The antibody covers a surface made of short helices and a connecting loop on a Cro/C1-type helix-turn-helix DNA-binding domain-containing protein from Treponema. Its VH domain meets a helix bearing two glutamates and a tyrosine, while VL lies across the loop and the helices that follow.

Target sequence: MKMKSCTRNNYSEFIEFEIQDVVSKNVKRCVAQSGYTAEELSYRTNLSVATINRLKAGQNLSFHSLSALADALGKDWRVFFA

Starting Fv: VH: QVQLVQSGAEVKKPGASVKVSCKGSGYTFSKYAYHWVRQAPGQRLEWIGEILALYGETKYNQKFKGRVTLTVDISASTAYMELSSLRSEDTAVYYCARSLSPTDFRTLGIWGQGTLVTVSS VL: DVVMTQSPLSLPVTPGEPASISCRSSQSLVIDPDDLYLNWYLQKPGQSPQLLIYGVSNRFSGVPDRFSGSGSGTDFTLKISRVEAEDVGVYYCMQTFKIPRTFGQGTKVEIK

A model of the two together, with the target as the first chain:
């Protein structure tokens, strides 16, 4: 669906984009507040730096990667969706 | 050339402690994690723990937590493993290993030559 | 702990023949595309272990292309397309998904 002239029945794609944007903003905020570098988070979470960067972009989310990030940051996972 | 050189073999009595050193050369020591692995005679490899050199952050096998301490001395390019309250079943070859890269701390890339620790009465 | 189970435990081979080693984990080791938590090591007689394969299928620097790794989920395989005399030793798979990190029992490859 194009942002300006989309088909009227792309509701799931629109919702997915909105969720990605919300998660991206919240993850970036929590990571910035932590002061951890990407390398430190990679070590603490046992995730690759590439996966950390995808989480910051709200992309390729998994229950495992989000829960690992929440644990490493000492946050409730729900903050990523607020 | 990248290498890890470990301290020499040790013979200890039960209840004693041992501290094994692992000196890295040919690369920037602080950019890596250092793992410790042991191998008892005829047994599989057993992971003891790891330390992220720059920050001193550790992860331990719970089996050894309370008896093992991992440290680094960045200025000496050396990692250390200290194992206390030794028992005869701690007799093994102890290896250090450097992580694969500054961005993959989990893969054991380069290994030391091993240090035999013998615990006997 | 994640249990790693190798088979066979002993693998006598004739030089020039292929060899295949299986490794199964008690939990999936492939979670996200960039997080592949299975490595292979070779311990030649009297030597320290050396890295062969990381992230399921990536050959470490200097490892000959006759070695290949594959697998997904809980089932992983190391293949040697044509075994050479220098390939003898004990092969270990290792998972890095959970603490403690754990190894398989080892597969002893030897010339028959």
């Amino acid at each position: 669906m194009k942002m300006k002239s989309c088909t009227r029945n792309n509701y799931s794609e629109f919702i997915e984009f909105e969720i990605q944007d919300v998660v991206s903003k919240n993850v970036k905020r929590c990571v910035a507040q932590s002061g951890y570098t990407a390398e430190e988070l990679s070590y603490r979470t046992n995730l690759s730096v590439a996966t950390i960067n995808r989480l910051k972009a709200g992309q390729n989310l998994s229950f495992h990667s989000l829960s690992a990030l929440a644990d490493a940051l000492g946050k409730d996972w729900r903050v990523f969706f607020a | 050339q990248v290498q890890l050189v470990q301290s020499g073999a040790e013979v200890k009595k039960p209840g004693a402690s041992v501290k094994v050193s692992c000196k890295g050369s040919g690369y920037t020591f602080s950019k890596y994690a250092y793992h410790w692995v042991r191998q008892a005679p005829g047994q599989r490899l057993e992971w003891i723990g790891e330390i992220l050199a720059l920050y001193g952050e550790t992860k331990y096998n719970q089996k050894f937590k309370g008896r093992v301490t991992l440290t680094v001395d960045i200025s000496a390019s050396t990692a250390y493993m200290e194992l206390s309250s030794l028992r005869s079943e701690d007799t093994a070859v102890y290896y250090c290993a450097r992580s694969l890269s500054p961005t993959d701390f989990r893969t054991l890339g380069i290994w030391g030559q091993g240090t035999l620790v013998t615990v006997s009465s | 702990d994640v249990v790693m189970t190798q088979s066979p435990l002993s693998l006598p081979v004739t030089p020039g023949e292929p060899a295949s080693i299986s490794c199964r984990s008690s939990q999936s080791l492939v979670i996200d595309p960039d997080d592949l938590y299975l490595n292979w090591y070779l311990q030649k007689p009297g030597q320290s272990p050396q890295l062969l394969i990381y992230g399921v299928s990536n050959r470490f620097s200097g490892v000959p292309d006759r070695f290949s790794g594959s697998g997904s989920g809980t089932d992983f395989t190391l293949k040697i397309s044509r075994v050479e005399a220098e390939d003898v030793g004990v092969y270990y798979c290792m998972q890095t998904f959970k603490i403690p990190r754990t190894f398989g029992q080892g597969t002893k490859v030897e010339i028959k």

Numbering is sequential along each chain, and residues without a VH or VL prefix belong to the target. At the start, CDR-H2 and CDR-H3 surround Y43, CDR-L3 hydrogen-bonds to N46, and CDR-L1 reaches S48, T51, R54 and H64. All structures are predicted, and every verdict on binding is computed from them rather than measured. Each round applies a few swaps to the parent, the best design so far.

## Round 1

VH E57->D + VL D34->F is predicted to give a much worse binder. In the parent, VH E57 forms a salt bridge with R44, and VL D34 forms another with R54. A shorter acid may not reach, and phenylalanine cannot pair with a charge, but the variant has no reliable pose in which to check either idea.

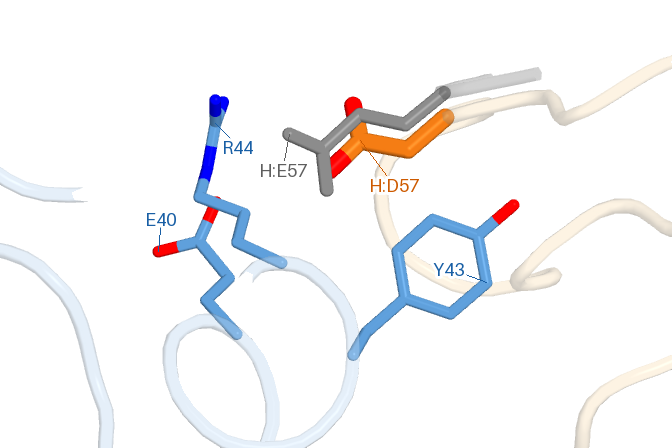
VH E57->D beside E40, Y43 and R44, with the old side chain in gray, the new one in orange and target residues in blue. Each close-up shows one of several predicted models, with close polar atoms joined by dashes; a bond that most other predictions lack is treated as absent in the text.

## Round 2

Checked in silico, VH T103->D + VL K98->Q looks like a downgrade. VH T103 only grazes S42, whereas the aspartate rests on V49 and brings its negative charge close to E39. Neither residue at VL 98 makes a lasting contact, so repulsion from E39 is the likelier cause.

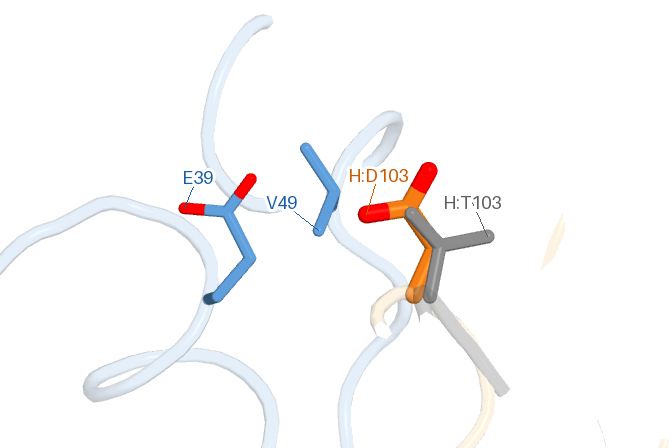
VH T103->D with E39 and V49.

## Round 3

The VH T103->D + VH F105->P change seems to hurt predicted binding. The aspartate again approaches E39, and the proline keeps the phenylalanine's contact with Y43 but not with E39. VH R106 gains hydrogen bonds to the backbone of S42 and L47. The recurring charge clash may explain the loss, leaving the proline's own effect unresolved.

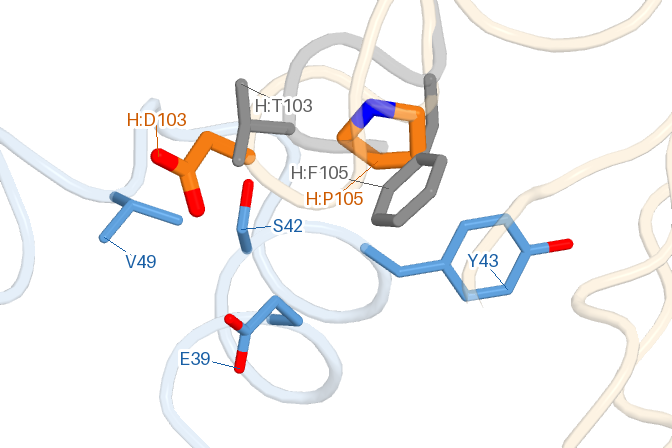
VH T103->D + VH F105->P with E39, S42, Y43 and V49.

## Round 4

Versus the parent, VH K59->M + VL D35->M is predicted to bind far worse. VH K59 normally hydrogen-bonds to the Y43 backbone, while VL D35 bonds to T51 and to both the backbone and side chain of S48. Methionine can replace neither polar group, which may be why the variant cannot be placed with confidence.

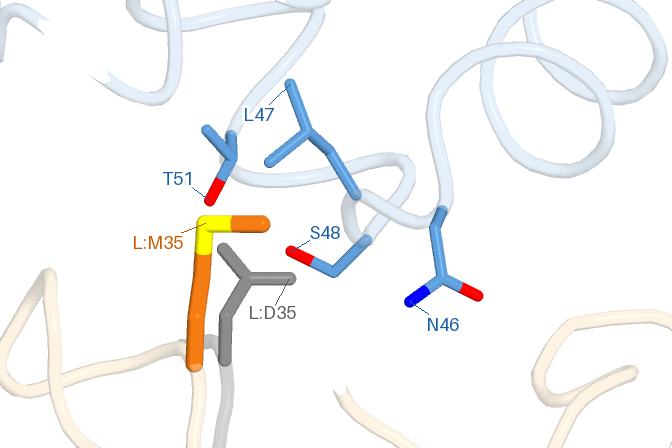
VL D35->M laid onto the parent's pose, with N46, L47, S48 and T51.

## Round 5

The computed reading of VH Y55->W + VL D34->S + VL F97->R is a large loss in affinity, with no dependable pose. The swaps replace the ring that lies on E40, the acid paired with R54 and the ring against H64, respectively. Removal of the R54 salt bridge is shared with round 1, although any of the three could contribute.

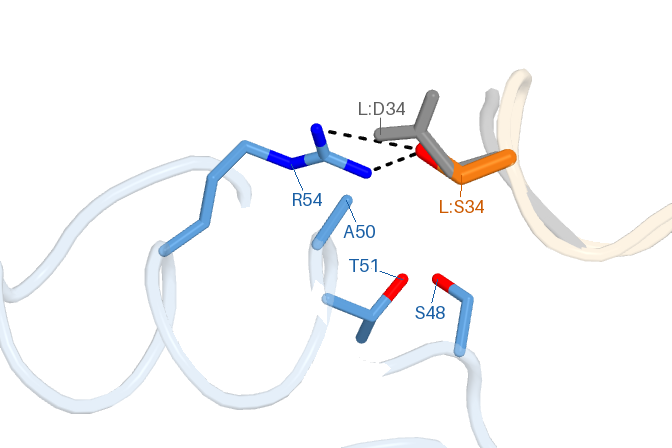
VL D34->S with S48, A50, T51 and R54.

## Round 6

VH T58->A + VL P33->G is modelled as a much poorer binder. VH T58 only brushes Y43, and VL P33 rests against N60. These modest contacts hardly explain why no convincing complex forms. One possibility is that exchanging rigid proline for flexible glycine loosens the loop carrying VL D34 and VL D35.

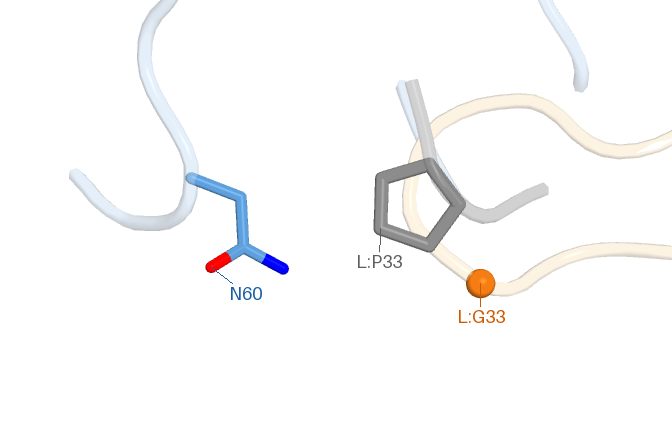
VL P33->G with N60.

## Round 7

Evaluated in silico, VH Y55->R + VL D32->N + VL V56->I looks like an upgrade, and it becomes the parent. Where tyrosine simply lay against E40, VH R55 forms a salt bridge with it and also reaches Y36. The unfavorable approach of VH E57 to E40 disappears. VL N32 gives up a hydrogen bond to S62 and only skims T51, while VL 56 has no steady contact before or after. Better charge matching around E40 is the most plausible source of the gain.

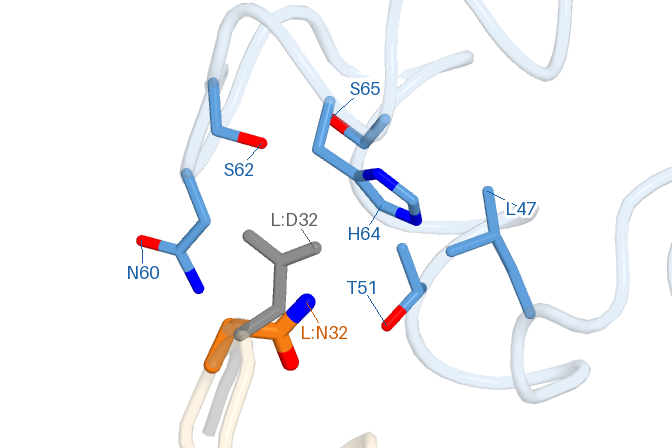
VL D32->N with T51, N60, S62 and H64.

## Round 8

The VH R55->Y + VH F105->P change appears to weaken modelled binding. Tyrosine still touches E40 but forfeits the salt bridge and the Y36 contact. Proline keeps Y43 and releases E39. New hydrogen bonds from VH E50 to Y43 and from VH R106 to S42 apparently fail to compensate, consistent with a useful role for the arginine.

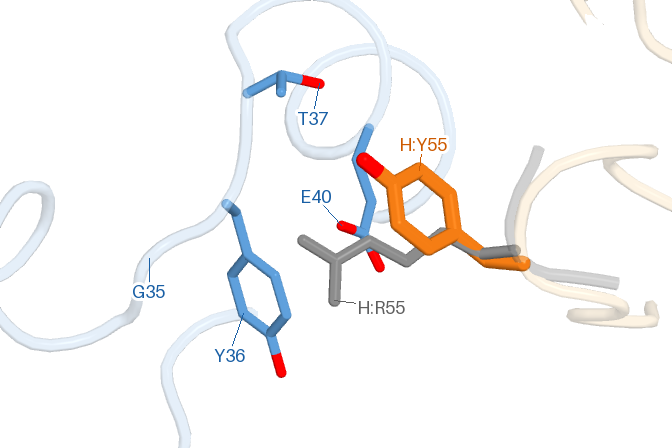
VH R55->Y with G35, Y36, T37 and E40.

## Round 9

Relative to the parent, VH L54->S + VL I31->L is predicted to bind better, and both swaps are carried forward. Serine, like the leucine before it, scarcely meets E40, and VL L31 lies on H64 as isoleucine did. Elsewhere, the VL D34 backbone loses a hydrogen bond to S48 and VL Y37 loses packing against N46. The contacts do not account for this improvement.

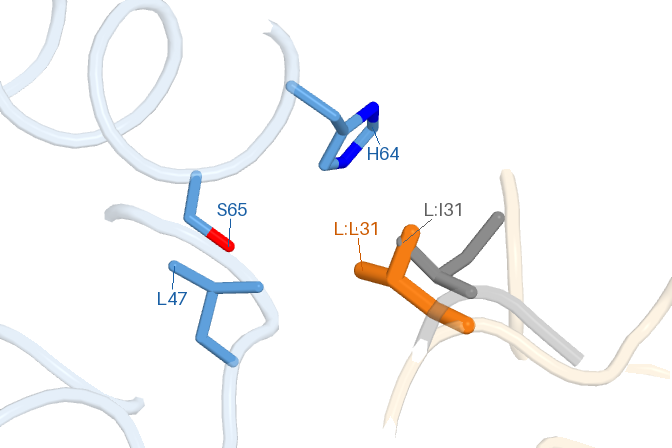
VL I31->L with L47, H64 and S65.

## Round 10

For VH T103->H + VL D34->S + VL Y37->F, the prediction is a steep loss in affinity, without a trustworthy pose. Histidine adds bulk where VH T103 now touches V49. Serine removes the charge that pairs with R54, and phenylalanine lacks the hydroxyl that bonds to the N46 backbone. The two polar losses are reasonable suspects, but their effects cannot be separated from the histidine's.

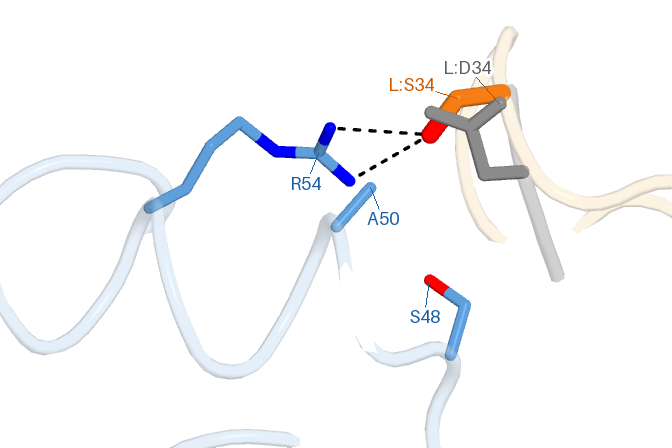
VL D34->S with S48, A50 and R54.

## Round 11

VH R55->Y + VH T103->D is expected to make a worse binder. In this parent, VH R55 hydrogen-bonds to the G35 backbone as well as touching Y36 and pairing with E40. Tyrosine retains only packing on E40. The aspartate keeps the V49 contact but sits near E39, so both swaps probably worsen the charge match with this acidic patch.

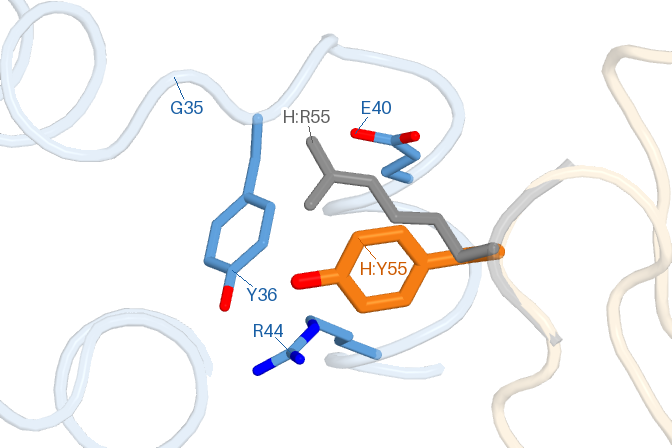
VH R55->Y with G35, Y36, E40 and R44.

## Round 12

Examined in silico, VH R55->H + VH R106->D looks like a severe downgrade, and no credible binding mode emerges. Histidine, shorter and mostly neutral, is unlikely to reproduce the arginine's contacts with G35, Y36 and E40. The second swap reverses the charge of a residue lying against N46. Together they make VH more negative, which presumably suits the glutamate-bearing helix poorly.

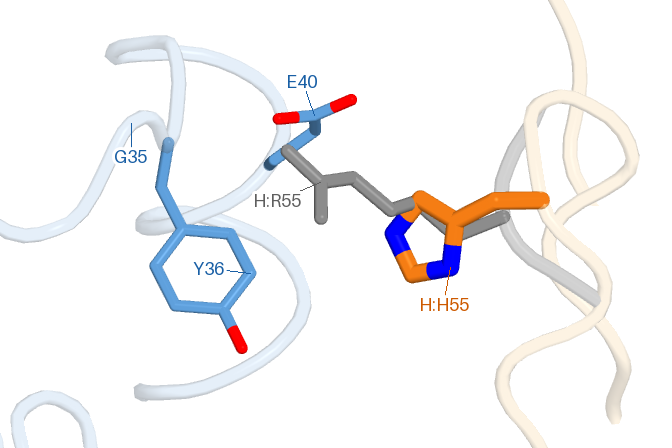
VH R55->H laid onto the parent's pose, with G35, Y36 and E40.

## Round 13

The VH E50->D + VH F105->P change seems to help predicted binding, and the variant becomes the parent. The shorter acid at VH 50 adds a hydrogen bond to its packing against Y43. Proline exchanges the E39 contact for S42 while staying on Y43. Around them, VH A33 now meets Y43, VH T103 meets E39 and VH S54 hydrogen-bonds to E40.

Two smaller side chains may let the helix settle more closely into VH. The same proline accompanies losses in rounds 3 and 8, so its value may depend on its neighbors, or the gain may come mainly from the aspartate.

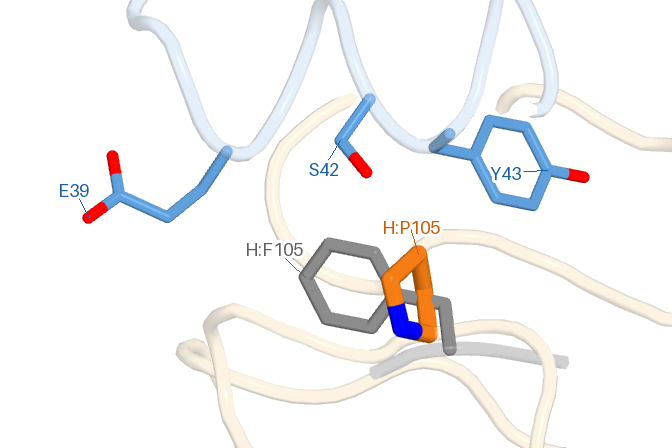
VH F105->P with E39, S42 and Y43.

## Round 14

Against the parent, VH R55->K + VH K59->V is computed to bind worse. Lysine at VH 55 still touches Y36 and E40 but makes neither the salt bridge nor the bond to G35. Valine stays against Y43 without bonding to its backbone. Positive charge alone thus does not reproduce the arginine's contacts here, although either swap could cause the decline.

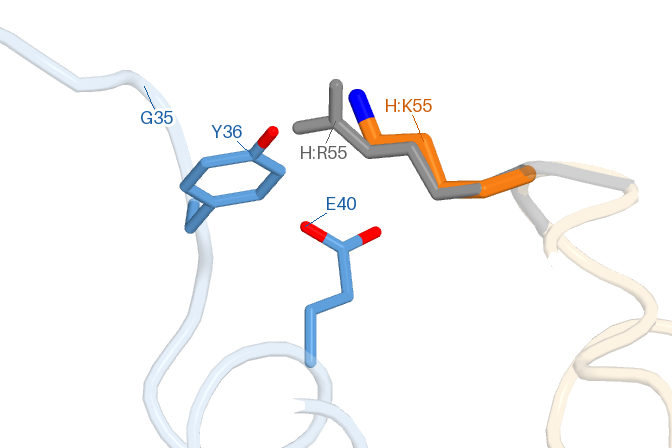
VH R55->K with G35, Y36 and E40.

## Round 15

On the current parent, VH R55->Y + VH T103->D reads as a loss in predicted affinity. Tyrosine now reaches Y36 and hydrogen-bonds to E40, but the salt bridge and the G35 bond are gone. At VH 103, packing against E39 gives way to a like-charge approach, while the V49 contact persists. The charge mismatch inferred in round 11 appears to apply here too.

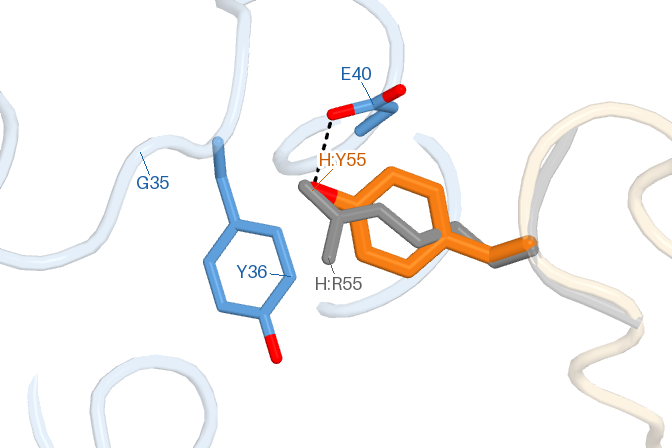
VH R55->Y with G35, Y36 and E40.

## Round 16

VH L52->Y + VH R106->L + VL Y37->V is predicted to yield a weaker binder. Tyrosine at VH 52 keeps the contacts with E40 and Y43. Leucine at VH 106 lies on N46 and L47 but cannot make the arginine's hydrogen bonds to S42 and L47, and valine at VL 37 loses hold of N46. VH S54 and VH T103 also lose contacts. These losses seem to outweigh new VL contacts with S48 and T51.

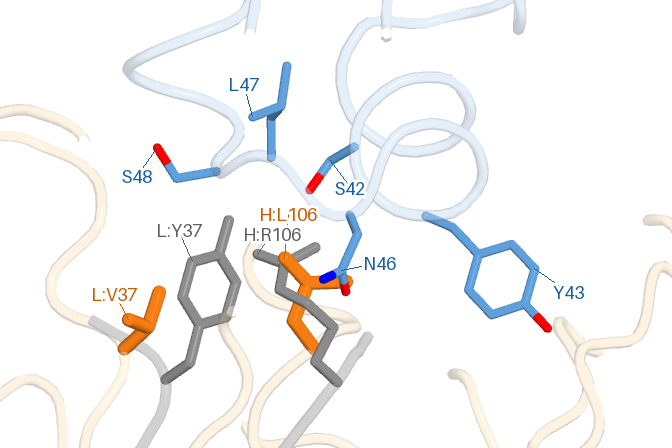
VH R106->L + VL Y37->V with S42, Y43, N46, L47 and S48.

## Round 17

Tested in silico, VH P102->S + VL Y37->G looks like a major downgrade. Either residue at VH 102 only grazes E39, whereas glycine at VL 37 removes both packing and a hydrogen bond at N46. VH R106 abandons S42 and L47 and bonds to the N46 backbone instead. Losing the tyrosine, with the rearrangement around it, is the likelier explanation.

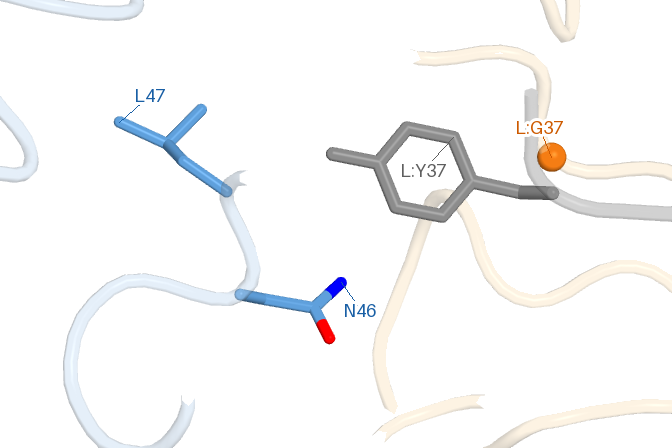
VL Y37->G with N46 and L47.

## Round 18

The VH S54->N + VL T96->S change seems to hurt predicted binding greatly. Asparagine preserves the hydrogen bond to E40, but serine at VL 96 loses the bond that the threonine's backbone made to N46, and VL D35 no longer rests on L47. Branched threonine may help position that backbone, though the contacts only partly explain so large an effect.

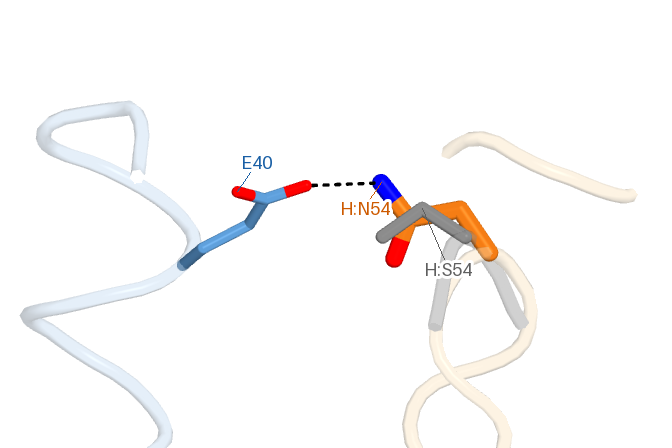
VH S54->N with E40.

## The resulting design and the target's preferences

The best design is the round 13 variant, predicted to bind far better than the start and with a confidently modelled interface. It carries VH E50->D + VH L54->S + VH Y55->R + VH F105->P + VL I31->L + VL D32->N + VL V56->I.

Final Fv: VH: QVQLVQSGAEVKKPGASVKVSCKGSGYTFSKYAYHWVRQAPGQRLEWIGDILASRGETKYNQKFKGRVTLTVDISASTAYMELSSLRSEDTAVYYCARSLSPTDPRTLGIWGQGTLVTVSS VL: DVVMTQSPLSLPVTPGEPASISCRSSQSLVLNPDDLYLNWYLQKPGQSPQLLIYGISNRFSGVPDRFSGSGSGTDFTLKISRVEAEDVGVYYCMQTFKIPRTFGQGTKVEIK

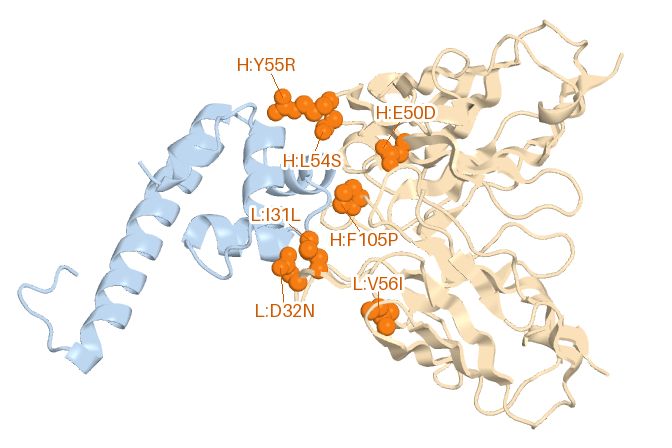
The final complex, with the target in pale blue, the binder in pale orange and side chains that differ from the start as orange spheres.

Because every round combines swaps, preferences at single positions remain inferences. In VH, the predictions favor enclosing Y43 with compact nonpolar residues (VH A33, VH L52 and VH P105) and supplying hydrogen bonds from VH D50 and VH K59. They also favor matching the helix's charges, with arginine at VH 55 for E40, glutamate at VH 57 for R44 and a neutral residue at VH 103 beside E39. VH S54 adds a hydrogen bond to E40, and the long VH R106 links S42 to the adjoining loop.

In VL, the predictions favor preserving the polar contacts. VL Y37, VL R101 and the backbones of VL T96 and VL F97 hold N46, VL D35 bonds to S48 and T51, and VL D34 pairs with R54. Hydrophobic side chains at VL 31 and VL 97 cover H64. The predictions disfavor designs that put an acid beside E39, give up the arginine at VH 55 or VH 106, place glycine at VL 33, or strip the polar groups facing N46, S48 and R54.